The target is a bacterial methylated-DNA-[protein]-cysteine S-methyltransferase DNA binding domain-containing protein.

Target sequence: MQPFTRAVIEQIKSIPPGKVMTYGGVAAAAGSPRAARQVVRILHSMSAKYELPWHRVVNAKGEIALHDDESRFLQQSLLEDEGVEIGIGGRIDLAVYGI

Starting nanobody binder, numbered sequentially along the chain: QVQLVESGGGLVQAGDSLRLSCAASGRTRNVLAFAWFRQAPGKEREFVAAIYWITGRTYYADSVRGRFTISKDNAKNTVNLRMNSLKSEDTAIYYCAALQPFSGDSYDDEESYIYWGQGTQVTVSS

Folding the sequences together gives this model.
């Protein structure tokens, strides 16, 4: 496993319930601040295998960025169960929930 | 990890009804959908029915549409398959399976499922 991939996995595992990180924030914490797209690819390929809290990663606007409706509804449900408030536009207040 | 345990299989006569149940445990909240697949002796495993967990959307193979009904019980984390008007062609091992996140509309693709039960035998005698 590449060092960056391991760092991303560990960073995502560390996000506590009720908090979120952005894709770019995860990339920066893992040592490559410009690698947000690689974080997306790691989430897609490794979330099931490593049981990652993938639902706790959102875009820079605090939005659920998944394209398909079923996955977006699942992510929203998981976050709401952890006490994260999601606004009308699907937007999460990163000042409150972001780390 | 999601664990799936099927029950309710058995020997019935053509025209009978039967209800299968699938009990899910573990990290079931990360499952996008649940499905039933079946495998008759000497045949490939084939899709039977699926239900998306949040929306409740359901899909059926043509061979069972109108006869089988998939349903869920959120409180019990169970998925049920009611099978009416059973035919000898419905004889198979029935498997419960869970669809991984990010699989979108791949509900009928066996390779998109990563959690599987052990299966329950349904035998329909003529």
């Amino acid at each position: 496993m590449q060092p960056f991939t391991r760092a991303v996995i560990e960073q995502i595992k560390s996000i506590p319930p009720g908090k979120v990180m952005t894709y770019g924030g995860v990339a920066a914490a893992a040592g490559s601040p410009r690698a947000a797209r690689q974080v997306v690819r790691i989430l897609h390929s490794m979330s099931a295998k490593y049981e990652l809290p993938w639902h706790r990663v959102v875009n820079a606007k605090g939005e659920i960025a998944l394209h398909d409706d079923e996955s977006r509804f699942l992510q929203q449900s998981l976050l709401e169960d952890e006490g994260v408030e999601i606004g009308i536009g699907g937007r999460i207040d990163l000042a409150v929930y972001g780390i | 990890q999601v664990q799936l345990v099927e029950s309710g299989g058995g020997l019935v006569q053509a025209g009978d009804s039967l209800r299968l149940s699938c009990a899910a445990s573990g990290r079931t909240r990360n499952v996008l959908a649940f499905a039933w697949f079946r495998q008759a002796p000497g045949k490939e495993r084939e899709f039977v029915a699926a239900i998306y967990w949040i929306t409740g959307r359901t899909y059926y193979a043509d061979s069972v549409r109108g006869r089988f009904t998939i349903s869920k019980d959120n409180a019990k984390n169970t998925v049920n398959l009611r099978m009416n008007s059973l035919k000898s062609e419905d004889t198979a091992i029935y498997y419960c399976a869970a669809l991984q996140p990010f699989s979108g509309d791949s509900y009928d693709d066996e390779e998109s499922y990563i959690y599987w039960g052990q299966g329950t035998q349904v035998t329909v005698s003529s």

All structures and binding outcomes here are computational predictions, and none has been measured.

Step 1. Is the binder variant R29L worth pursuing for binding?

Result: No, it is predicted to bind far worse. In CDR1, Arg29 lies against the target's Leu78 and forms a salt bridge with its Asp81. Leucine is shorter and uncharged, and the variant cannot be placed reliably, which suggests that arginine's reach and charge matter. The starting design remains the incumbent, the best so far.

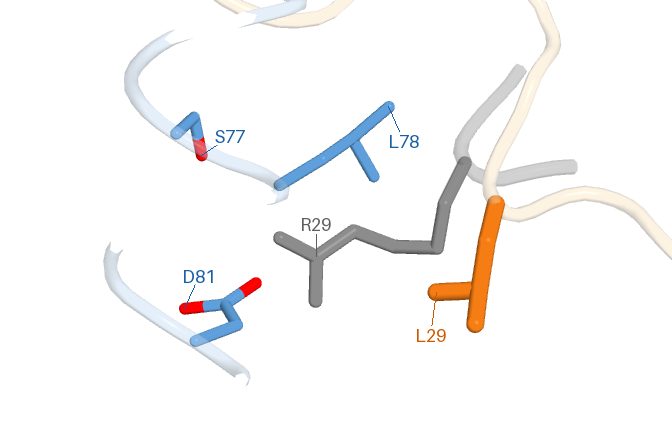
R29L near the target's Ser77, Leu78 and Asp81, with the old side chain gray, the new one orange and target residues blue. Each close-up shows one of several predicted models, with close polar atoms joined by dashes; the text goes by what most predictions agree on, which may be fewer bonds.

Step 2. If we introduce N30S and Q100M, should we expect the binder to improve?

Result: Yes, improvement is expected, and both substitutions are kept. Asn30 in CDR1 grazes the target's Trp54, Leu74 and Leu78, while the smaller serine grazes only Leu74. In CDR3, Gln100 brushes target Ala48, and methionine finds no lasting partner. The benefit may be indirect, since the binder's Pro101 gains packing on Leu74 and its Phe102 on Ser47. Neither substitution can be credited alone.

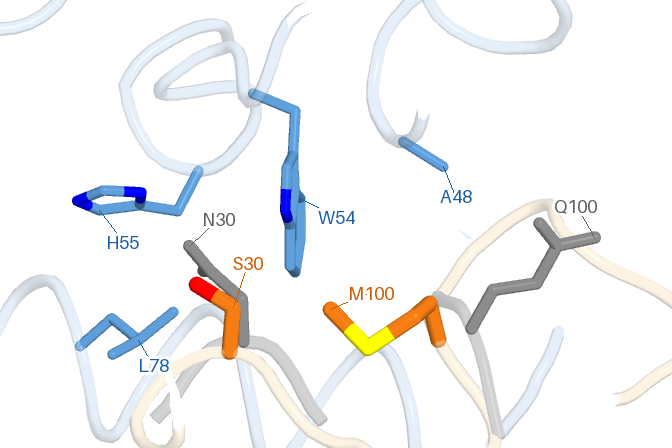
N30S and Q100M with the target's Ala48, Trp54, His55 and Leu78.

Step 3. Does combining T55S with L99R improve binding to the target?

Result: Yes, the prediction improves, and the pair joins the incumbent. In CDR2, Ser55 preserves threonine's hydroxyl, its hydrogen bond to target Glu70 and its packing on Phe73, but no longer packs on Glu70. Neither leucine nor arginine at CDR3 position 99 steadily touches the target. The binder's Ile54 newly meets target Ser77, perhaps because the loop settles closer, though either substitution could be responsible.

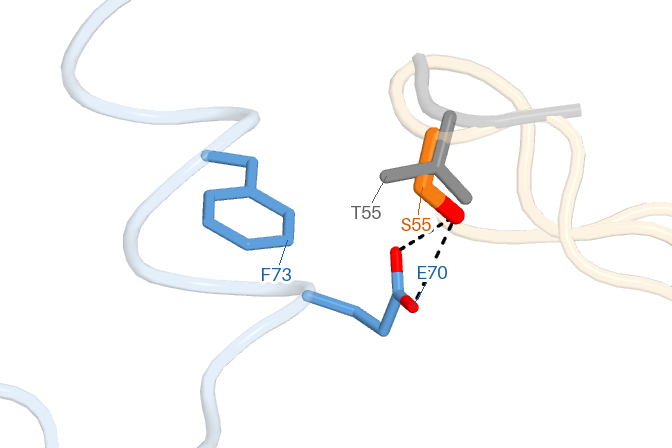
T55S beside the target's Glu70 and Phe73.

Step 4. Is any binding penalty predicted from Y52R?

Result: Yes, a large one, so the incumbent stands. Tyr52 in CDR2 rests against target Glu70. Arginine might seem a natural partner for that acid, yet no dependable complex emerges. The ring's shape probably matters more here than an opposite charge.

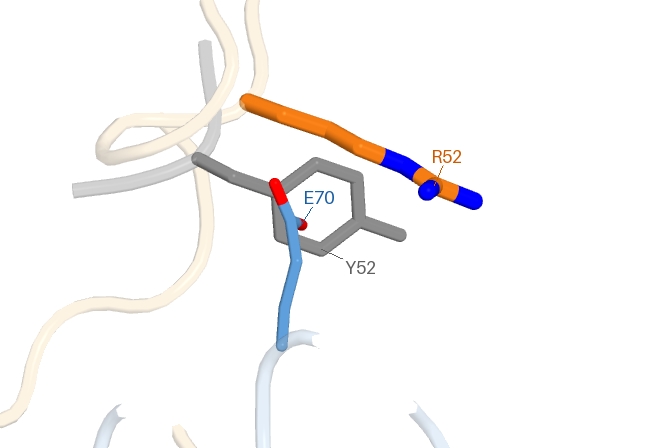
Y52R beside the target's Glu70.

Step 5. Does Y52I retain, exceed or fall short of the incumbent's predicted binding?

Result: It falls far short and is dropped. Isoleucine is hydrophobic, but short and branched where tyrosine offers target Glu70 a flat face. The binder's placement again becomes uncertain, so hydrophobicity alone appears insufficient.

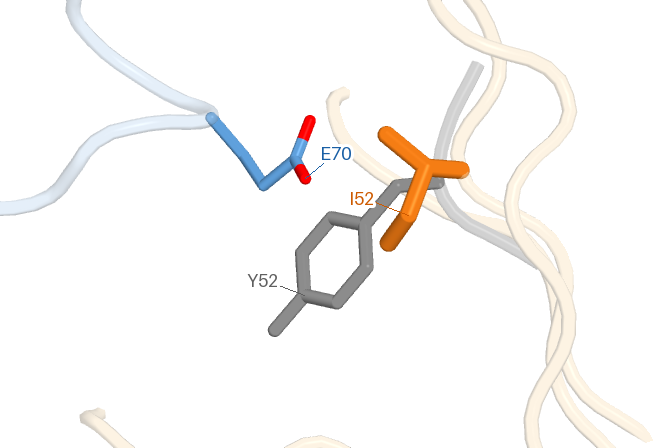
Y52I beside the target's Glu70.

Step 6. Is complex formation favoured or disfavoured by R57T with F102H?

Result: Strongly disfavoured in the prediction, and neither is kept. Arg57 in CDR2, initially salt-bridged to target Glu70, only brushes it in the incumbent. Phe102 in CDR3 nestles among the target's His44, Ser47, Trp54 and Leu66. A more polar histidine may suit that partly hydrophobic pocket poorly, but the variant has no trustworthy pose and the two effects cannot be separated.

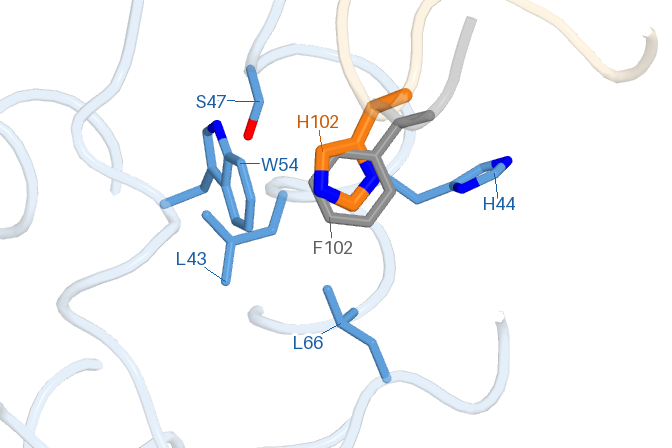
F102H among the target's Leu43, His44, Ser47, Trp54 and Leu66.

Step 7. Is the variant with R27D and L32D worth pursuing?

Result: No, its predicted binding is far worse. In CDR1, Arg27 packs and forms a salt bridge with target Glu51, while Leu32 lies against Glu70 and Leu74. Both substitutions put an acid near a target acid, so repulsion plausibly explains why the model cannot settle on a complex. The incumbent stays.

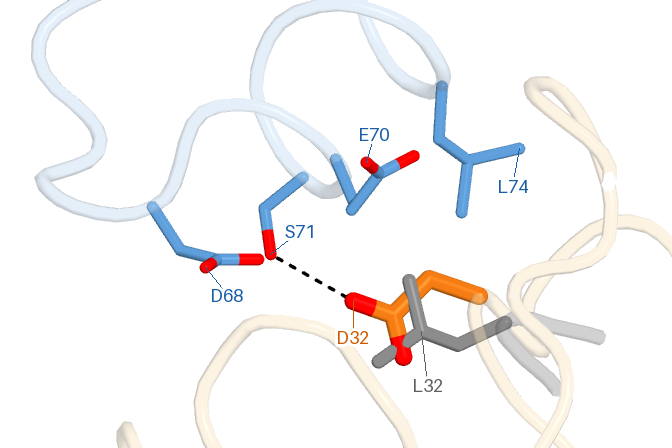
L32D near the target's Asp68, Glu70, Ser71 and Leu74.

Step 8. Should we expect improvement from S30D and G104Y?

Result: No, expect a steep decline, and both are discarded. Ser30 skims the target's Leu74 and Leu78, and aspartate also skims Leu52 and Trp54. Position 104 in CDR3 makes no lasting contact before or after. The binder's Arg27 gains hydrogen bonds to the backbone of target Glu51 and Leu52, while its Ile54 loses Ser77. These contacts hardly explain so large a drop. A charge in hydrophobic surroundings, or the loss of glycine's flexibility, may contribute.

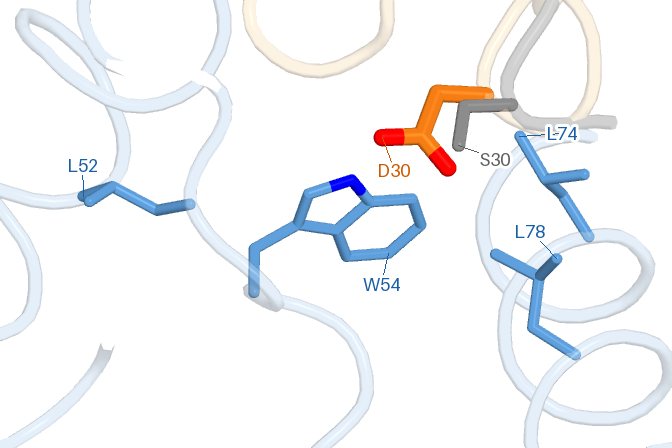
S30D near the target's Leu52, Trp54, Leu74 and Leu78.

Step 9. Do Y52R and R57Y together improve binding?

Result: No, they make predicted binding much worse and are rejected. The exchange removes the Tyr52 ring from target Glu70 and puts a ring at position 57, which only grazes that residue. No reliable pose results, as with Y52R alone, so the relocated tyrosine apparently cannot compensate.

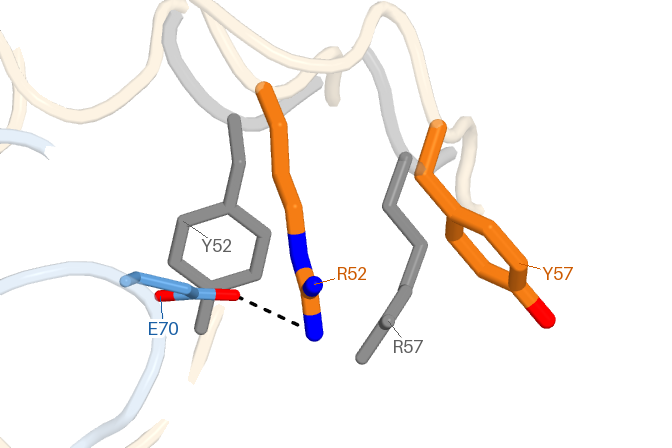
Y52R and R57Y near the target's Glu70.

Step 10. Is there any binding penalty from R29M with F102L?

Result: Yes, a penalty is predicted, and the incumbent holds. Met29 packs on target Leu78 but gives up arginine's salt bridge to Asp81. Leu102 keeps the target's His44, Trp54 and Leu66, trading Ser47 for Leu43. The lost charge would fit step 1, although the lost aromatic ring could also be costly.

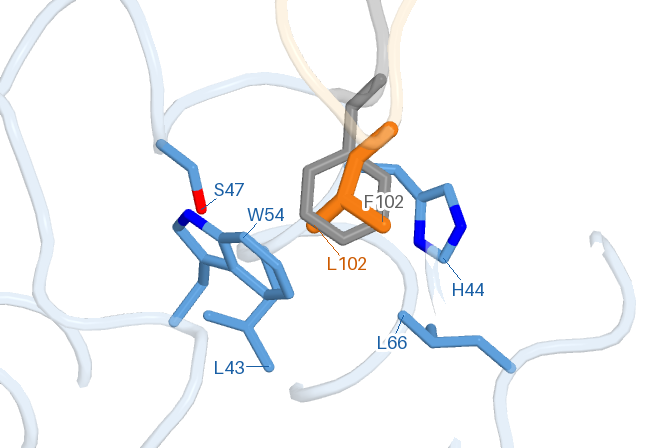
F102L among the target's Leu43, His44, Ser47, Trp54 and Leu66.

Step 11. Determine whether Y52R with I114V retains, exceeds or falls short of the incumbent's binding.

Result: It falls far short in the prediction and is set aside. Tyr52's packing on target Glu70 is again replaced, and CDR3's Ile114, which just reaches target Ala48, is shortened. The complex is unresolved. Y52R does this by itself, so we learn little about valine.

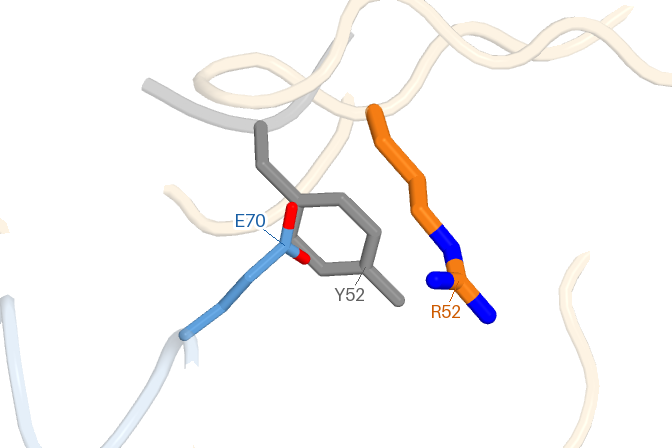
Y52R next to the target's Glu70.

Step 12. Is complex formation favoured or disfavoured by R27Y?

Result: Favoured, according to the prediction, and this variant becomes the incumbent. Tyr27 sacrifices the salt bridge with target Glu51 but still packs there, and it hydrogen-bonds to the backbone of Leu52. Other CDR1 contacts change too. Arg29 switches its salt bridge from target Asp81 to Glu82 and regains Leu78, Ser30 hydrogen-bonds to target Trp54, and Leu32 loses Leu74. The gain probably reflects a better fit of the whole loop.

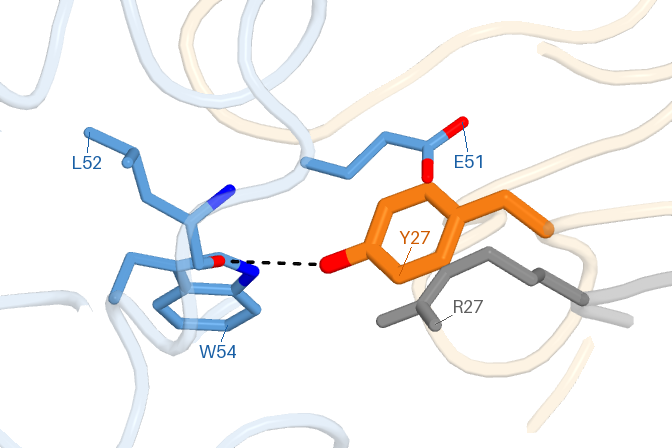
R27Y with the target's Glu51, Leu52 and Trp54.

Step 13. Is S112A worth pursuing?

Result: Not for binding, which is predicted to stay about the same. Neither serine nor alanine at this CDR3 position has a stable target contact, so the hydroxyl seems dispensable. The incumbent keeps Ser112.

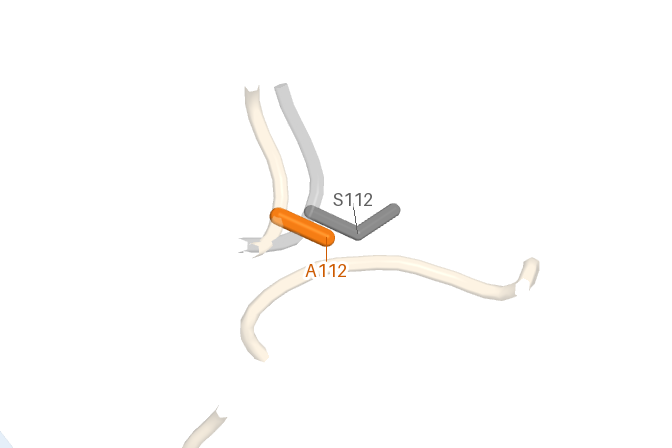
S112A, with no target residue close enough to be drawn.

Step 14. If we introduce Y27R and Y52F, should the binder improve?

Result: No, expect a decline, so neither is adopted. Arg27 restores the salt bridge to target Glu51 and bonds to its backbone instead of Leu52's. The binder's Tyr115 also bonds to Glu51, and Leu32 recovers Leu74. However, Arg29 abandons the target's Glu82 and Leu78 for Asp81, and Ser30 loses Trp54. Undoing step 12 could account for the decline. Phe52 still packs on target Glu70, supporting the need for a ring but leaving the hydroxyl's value open.

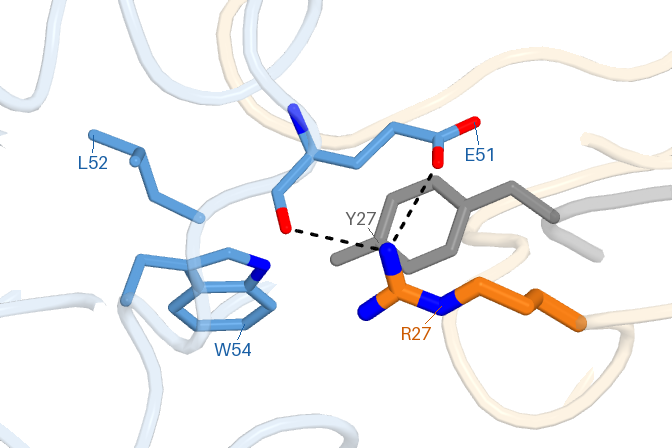
Y27R with the target's Glu51, Leu52 and Trp54.

Step 15. Does V31W with Y52N improve binding?

Result: No, predicted binding is much worse, and the incumbent stays. Val31 in CDR1 lightly touches target Leu74, where a bulky tryptophan might crowd the helix. Asparagine removes the ring that rests on target Glu70. The variant has no credible placement, like every other with a non-aromatic residue 52, so tryptophan's share is unknown.

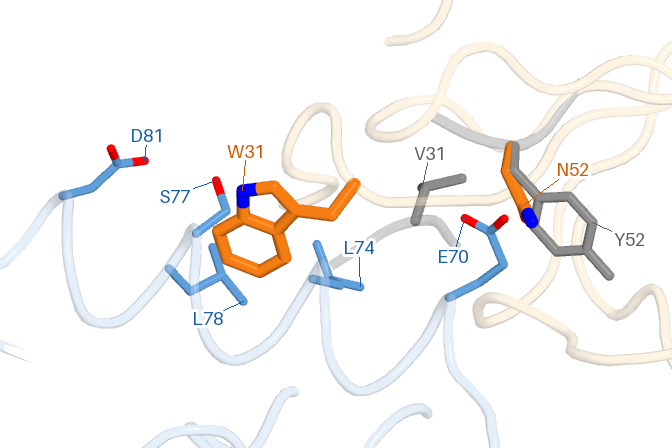
V31W and Y52N, laid onto the earlier design's pose, near the target's Glu70, Leu74, Ser77, Leu78 and Asp81.

Step 16. Is any binding penalty expected from Y27R with D105G?

Result: Yes, a penalty is expected, and both are dropped. Arg27 trades the backbone bond to target Leu52 for the Glu51 salt bridge, while CDR3 position 105 has no steady contact either way. As in step 14, Arg29 loses target Glu82 and Ser30 loses target Trp54. That repetition points to the reversion, though glycine may contribute.

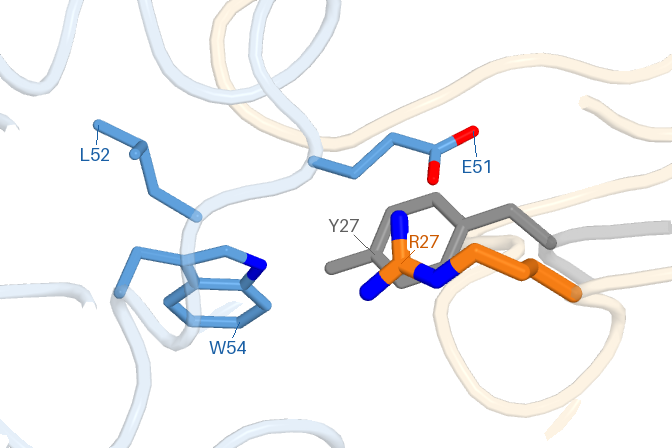
Y27R beside the target's Glu51, Leu52 and Trp54.

The best design overall comes from step 12 and carries R27Y, N30S, T55S, L99R and Q100M. It is predicted to bind far better than the start, with moderate confidence in the modelled interface.

Final sequence: QVQLVESGGGLVQAGDSLRLSCAASGYTRSVLAFAWFRQAPGKEREFVAAIYWISGRTYYADSVRGRFTISKDNAKNTVNLRMNSLKSEDTAIYYCAARMPFSGDSYDDEESYIYWGQGTQVTVSS

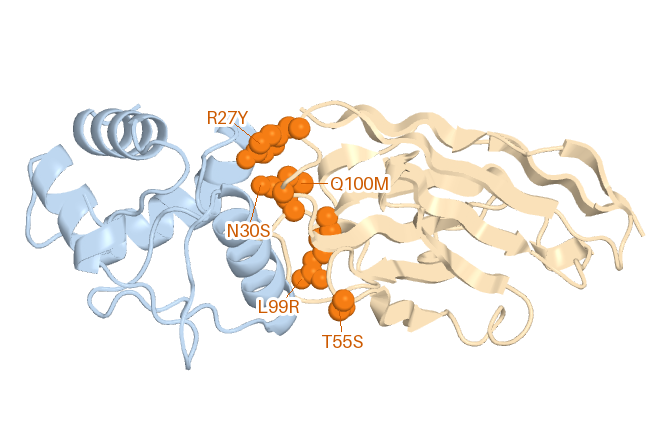
The final complex, with the target pale blue, the binder pale orange and side chains that differ from the start as orange spheres.

Against this target, the predictions favour contacts from all three CDRs. In CDR1, they prefer Tyr27 packed on target Glu51 and bonded to the Leu52 backbone, with a small Ser30 bonded to Trp54. They also favour a long, positive Arg29 reaching Leu78 and Glu82, despite the target's like-charged Arg56 nearby.

Around target Glu70, the favoured binder offers an aromatic ring at 52, a hydroxyl at 55 and packing from Leu32, while its Ile54 covers the target's Phe73, Leu74 and Ser77. In CDR3, Phe102 fills the pocket formed by the target's Leu43, His44, Ser47, Trp54 and Leu66, supported by Pro101 on Trp54 and Leu74 and by Met100 on Ala48.

The clearest things to avoid, by these predictions, are a non-aromatic residue at binder position 52 and a leucine in place of Arg29. Acids at 27, 30 or 32 and replacements for Phe102 also look unfavourable, though each appears only in paired substitutions. An opposite charge alone is a poor guide, since tyrosine is preferred to arginine beside both Glu51 and Glu70 of the target.